# Side-chain changes in a minibinder against a plant Hikeshi-like protein

The binder covered a mostly helical, largely hydrophobic surface on a Hikeshi-like domain-containing protein from vascular plants (Tracheophyta). All structures and effects on binding described here were computational predictions, and none was measured.

Target sequence: MFGVVFPNRSFPMDAASFQQIDIAHWVLDMSVFLGEGYEEVKEMCIFLLNELSLPPEKALAVYVQSPGSQFQYCGAVHKACPSAVVTLLWPKPGGQMQIMASETQPLTAKIGLAVEDLVSLPALNVGNYKKVEDLALKVGENLFNFMQSFCSQENGRMVVPLDILEKWFKKFQDKAKKDPEYLKRFTTSS

Starting minibinder, 66 residues: SNEEEDFRQDLKALERLLKSVQRALRSGKFDRRYRRRLRRRVRREPNPEVRRVAEVAADVLINFFQ

In the starting model, binder helix 1 laid F7, L11, L14, L18 and V21 along target L165, W168, F169, F172, A176 and L183. Binder helix 3 followed the target from V132 to Q148, with its end reaching target M158 and V160. Each step changed the current lead, the best design up to that point, and was compared with it.

## 1. F to S at position 64

Binder F64, near the end of helix 3, rested against target F144, M147, Q148 and M158. As far as predicted binding went, the change to serine was strongly detrimental. The variant could not be placed reliably on the target, probably because a small polar side chain left this hydrophobic patch uncovered.

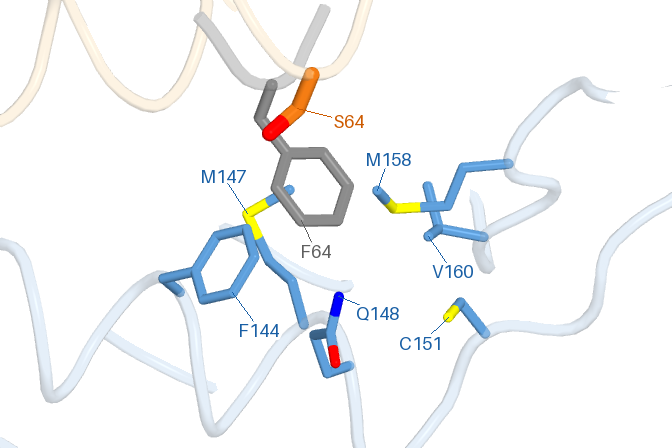
F to S at binder position 64, with the old side chain in gray, the new one in orange and target residues, including F144, M147 and M158, in blue. Throughout, dashed lines are the polar contacts of just the one model drawn; the text follows the consensus of the predictions, so the two can differ.

## 2. R to V at position 51

Binder R51, in helix 3, had no consistent contact with the target. The computed effect of valine here was highly unfavorable for binding. No dependable binding arrangement emerged, and the contacts did not explain why.

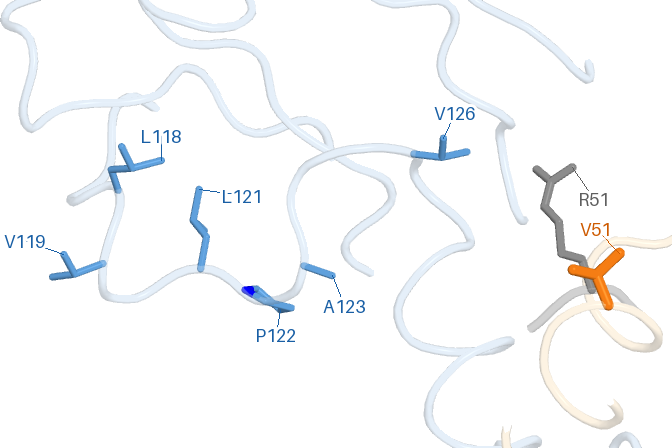
R to V at binder position 51, near target L118, V119, L121 and P122.

## 3. R to L at position 51

The same binder arginine, still without a steady target partner, became leucine. As a result, much of the predicted affinity was lost, and the placement was again uncertain. Leucine suits helices better than valine does, so the shared outcome suggested that losing arginine's charge or reach mattered more than helix preference.

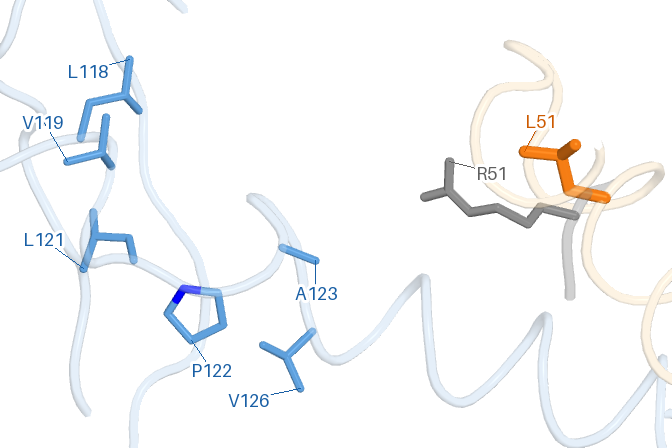
R to L at binder position 51, near target L118, V119, L121 and P122.

## 4. R to W at position 52

Binder R52, in helix 3, lay against target V132 and formed a salt bridge with target E133. With tryptophan there, modelled binding got far worse. The complex was too uncertain for contacts to be read, but a bulky, neutral ring cannot form the salt bridge, which was a likely cause.

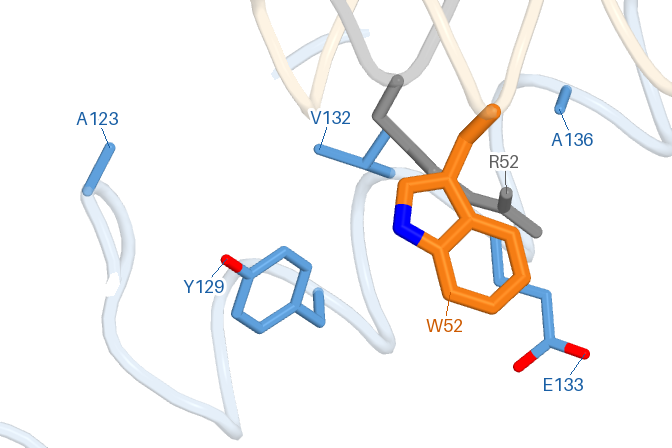
R to W at binder position 52, with target Y129, V132, E133 and A136.

## 5. L to M at position 18

Binder L18, in helix 1, touched target W168 and F169. For predicted binding, methionine was beneficial, and this variant became the current lead.

M18 sat against target L165 and W168. Binder Q22 gained contact with target D163 and a hydrogen bond to target E166, while binder R26 gained a hydrogen bond to the backbone of target L162. The flexible, unbranched methionine may have let this end of the helix settle closer.

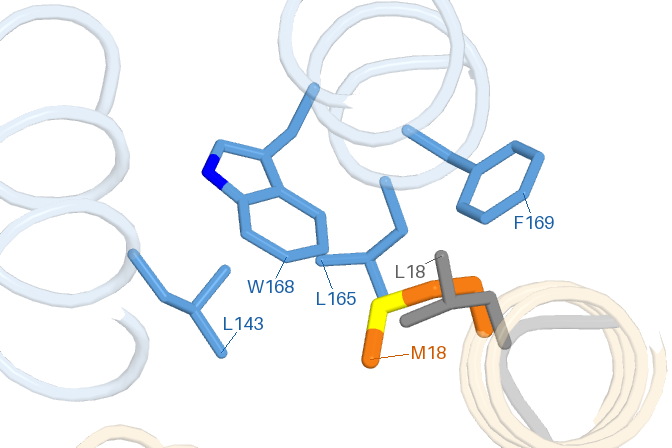
L to M at binder position 18, with target L143, L165, W168 and F169.

## 6. R to V at position 51

In the current lead, binder R51 touched target V119, and valine was tried in this new setting. The predicted effect on binding was very unfavorable. No trustworthy placement was found. Losing the V119 contact could not be the whole explanation, since valine had also fared badly when that contact was absent.

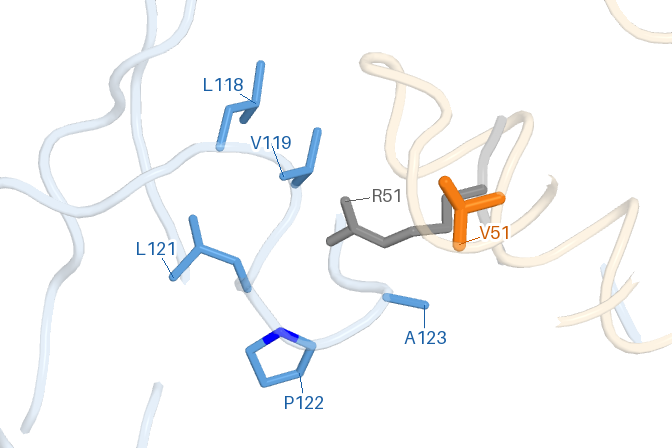
R to V at binder position 51, with the variant overlaid on the earlier design's pose near target L118, V119 and P122.

## 7. E to D at position 15

Binder E15, in helix 1, leaned on target F169. As a result of shortening it to aspartate, predicted affinity was lost. D15 still touched F169, and binder M18 and V56 even gained contacts with target L143 and L137, respectively. The contacts did not account for the decline, though aspartate's weaker helix preference might.

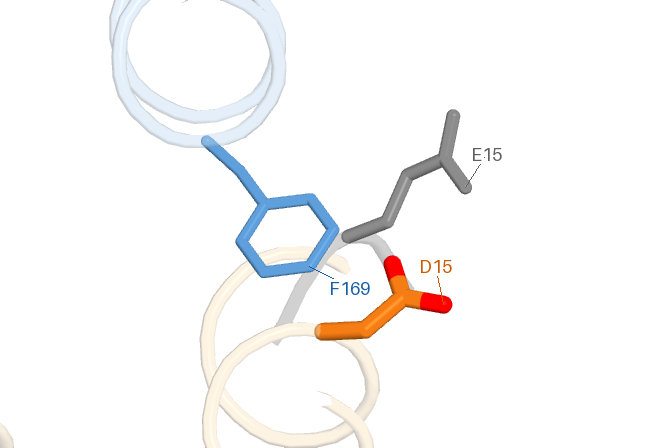
E to D at binder position 15, beside target F169.

## 8. R to K at position 52

Binder R52, which touched target V132 and paired with target E133, became lysine. Computed binding got much worse. K52 lay against target V132, E133 and A136 but made no salt bridge. Together with step 4, this suggested that positive charge alone was insufficient, and that the pairing needed arginine's reach and broad guanidinium group.

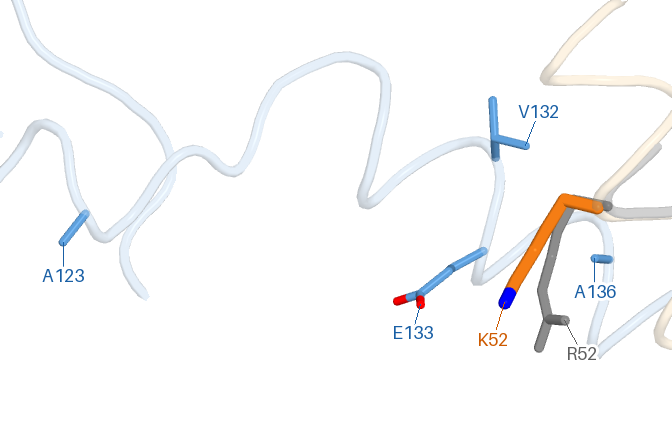
R to K at binder position 52, with target V132, E133 and A136.

## 9. E to V at position 49

Binder E49, early in helix 3, rested on target V132. In terms of predicted binding, valine was beneficial, and it joined M18 in the current lead. V49 only grazed target V132 and L135, so the gain may have come from removing a charge beside hydrophobic residues rather than from new packing.

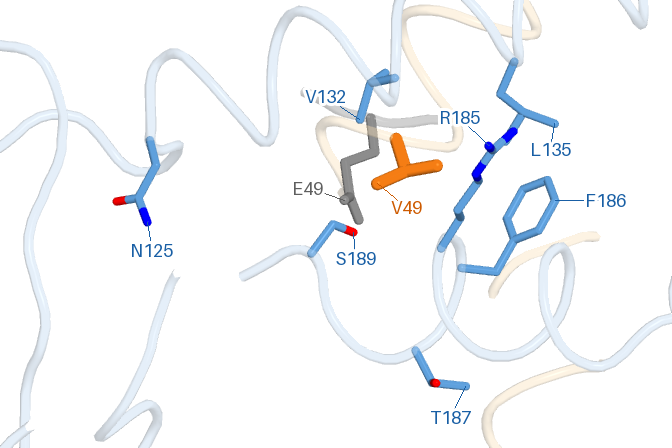
E to V at binder position 49, with target V132, L135 and F186.

## 10. F to W at position 7

Binder F7, in helix 1, contacted target A176 and L183. The modelled effect of tryptophan was neutral for binding, so F7 stayed. W7 kept only the L183 contact, and the larger ring apparently offered no advantage.

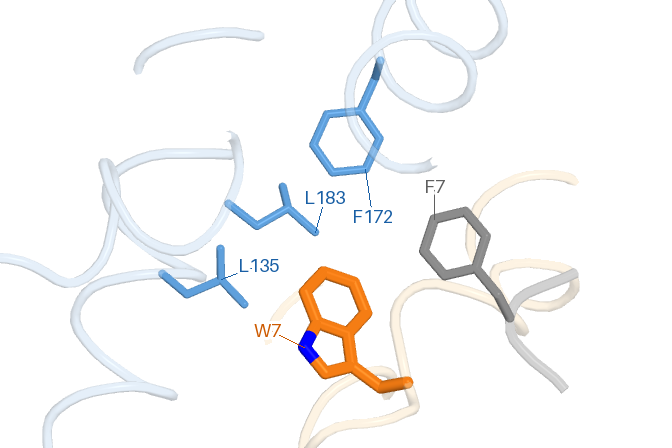
F to W at binder position 7, with the old binder overlaid on the new pose beside target L135, F172 and L183.

## 11. E to Q at position 15

Binder E15, lying against target F169, became glutamine. Predicted affinity was neither gained nor lost, and the change was not kept. Q15 held the same contact. Read alongside the aspartate result, this suggested that length or helix preference counted for more here than charge.

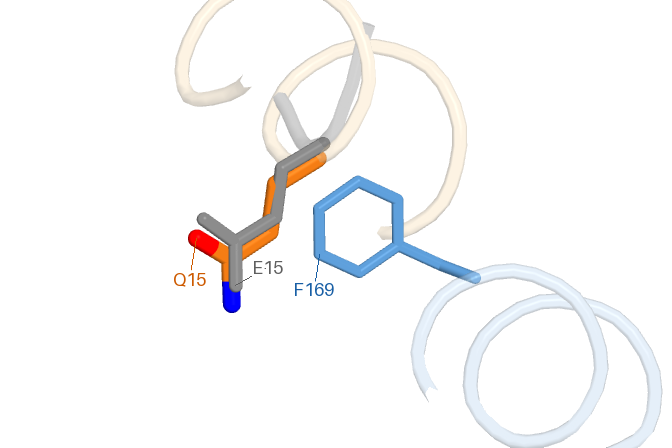
E to Q at binder position 15, with the old binder overlaid on the new pose beside target F169.

## 12. F to Y at position 64

Binder F64 now touched target F144, M147, Q148, C151 and M158. With tyrosine in its place, predicted binding stayed about where it was, and the current lead stood.

Y64 kept those contacts and added a hydrogen bond to target Q148, while binder L11 reached target Q173 and binder Q22 reached target L162. The ring probably did most of the work, with the new bond perhaps only repaying the cost of taking the hydroxyl out of water.

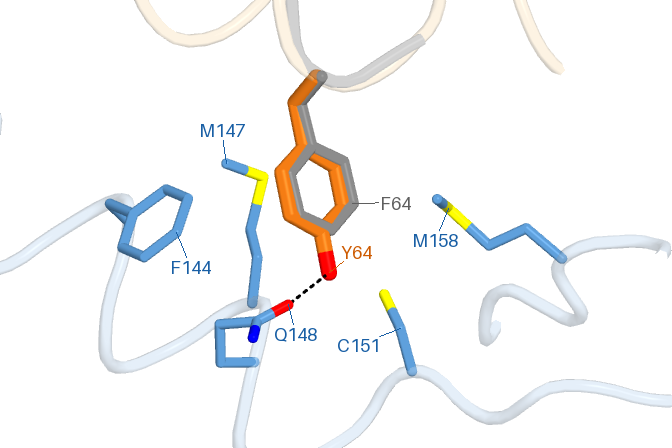
F to Y at binder position 64, with the old binder overlaid on the new pose beside target F144, M147, Q148 and M158.

## 13. D to V at position 10

Binder D10, in helix 1, had no regular partner on the target. As far as computed binding went, valine was beneficial, and it entered the current lead alongside M18 and V49.

V10 made no steady contact either, but the binder shifted on the target. Binder F7 gained target K184 and T187, and binder L11 exchanged target F169 for A176. Binder Q22 lost hydrogen bonds to target E166 and the backbone of target I164. The benefit was presumably indirect, perhaps from removing a charge next to the helix's hydrophobic face.

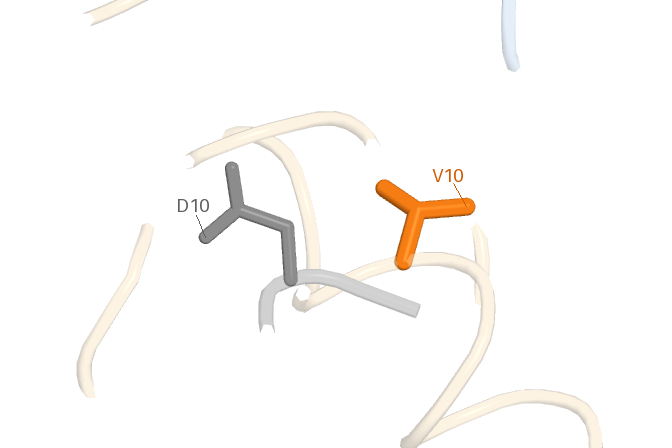
D to V at binder position 10, with the old binder overlaid on the new pose and no target residue close enough to draw.

## 14. F to Y at position 64

Tyrosine was tried again in the shifted complex, where binder F64 touched target F144, M147, Q148 and M158. Its predicted effect on binding was neutral, and F64 stayed.

Y64 kept these contacts and again formed a hydrogen bond to target Q148. Binder L11 regained target F169 and binder Q22 regained its bond to target E166, but binder R26 lost its bond to the backbone of target L162. Either ring seemed to serve.

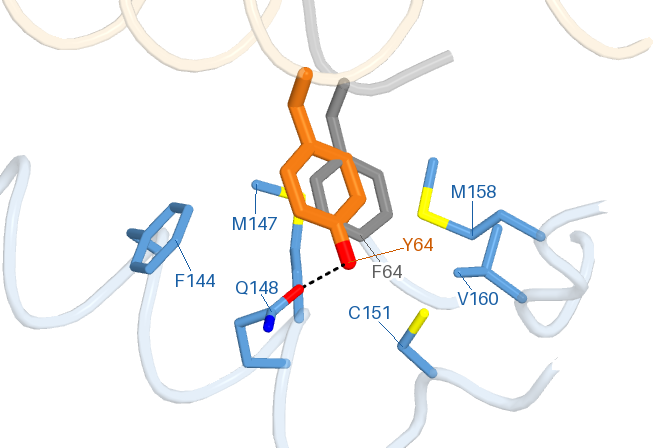
F to Y at binder position 64, with target F144, M147, Q148 and M158.

## 15. E to A at position 45

Binder E45, a loop residue with no lasting target contact, became alanine. As a result, modelled affinity was essentially unchanged, and E45 was retained. A45 also stayed clear of the target, and binder V49 lost a contact with target L124 at no evident cost.

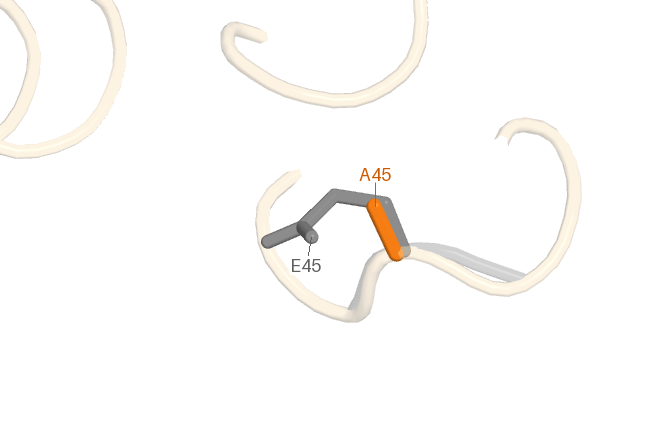
E to A at binder position 45, with the old binder overlaid on the new pose and no target residue close enough to draw.

## 16. N to D at position 47

Binder N47, in the same loop, also lacked a steady target contact. When it came to aspartate, predicted binding held about level, and the change was not carried forward. D47 found no partner, and binder V49 again lost target L124. The added charge probably lay too far from the target to matter.

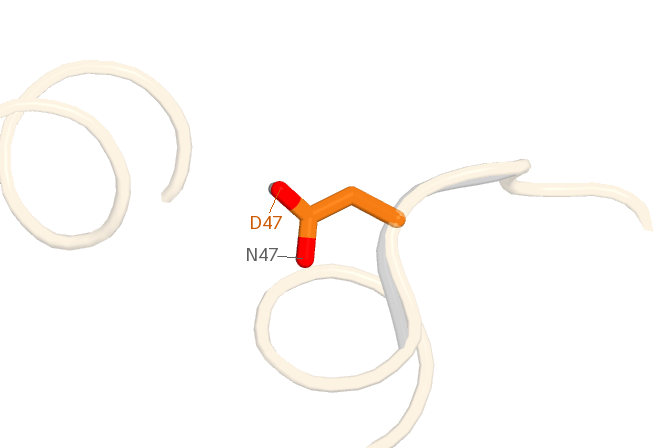
N to D at binder position 47, with the old binder overlaid on the new pose and no target residue close enough to draw.

## 17. D to A at position 6

Binder D6, early in helix 1, rested against target L124. For predicted binding, alanine was neutral, so D6 remained. A6 only brushed L124, which suggested that this peripheral contact contributed little.

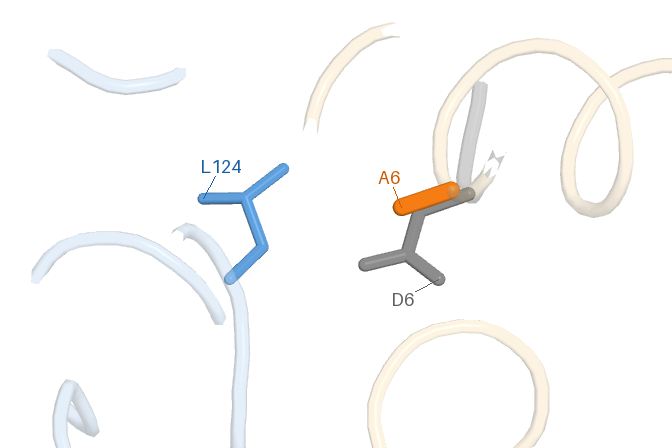
D to A at binder position 6, beside target L124.

## The best design

The best design combined L to M at position 18, E to V at position 49 and D to V at position 10. Its predicted binding was far better than that of the starting design, and its interface was modelled with confidence.

Final sequence: SNEEEDFRQVLKALERLMKSVQRALRSGKFDRRYRRRLRRRVRREPNPVVRRVAEVAADVLINFFQ

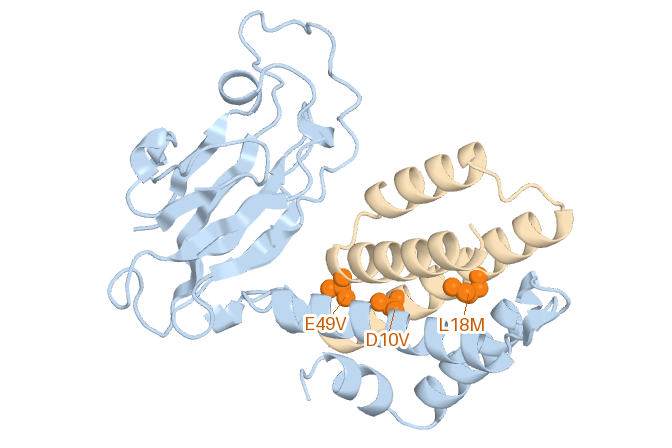
The whole final complex, with the target in pale blue, the binder in pale orange and the side chains that differ from the start as orange spheres.

## What this target wants from a binder

The predictions favored two helices with hydrophobic faces. On binder helix 1, F7, L11, L14, M18 and V21 covered the surface around target L165, W168, F172 and L183, while binder Q22 and R26 formed hydrogen bonds to the target backbone. On binder helix 3, V53, V56, V60, L61, F64 and F65 covered the surface around target A136, L143, F144 and M147. Most of these binder positions were never varied, so their roles rested on modelled contacts alone.

Among the binder positions tested, the predictions favored an aromatic ring at 64, arginine at 52 to pair with target E133, and methionine over leucine at 18. They also favored arginine at 51 and valine over the acidic residues at 10 and 49, despite little or no direct contact. Position 7 accepted phenylalanine or tryptophan, position 15 accepted glutamate or glutamine, and the changes at 6, 45 and 47 made little difference.

The changes to avoid, according to the predictions, were serine at binder position 64, valine or leucine at 51, tryptophan or even lysine at 52 and, less severely, aspartate at 15.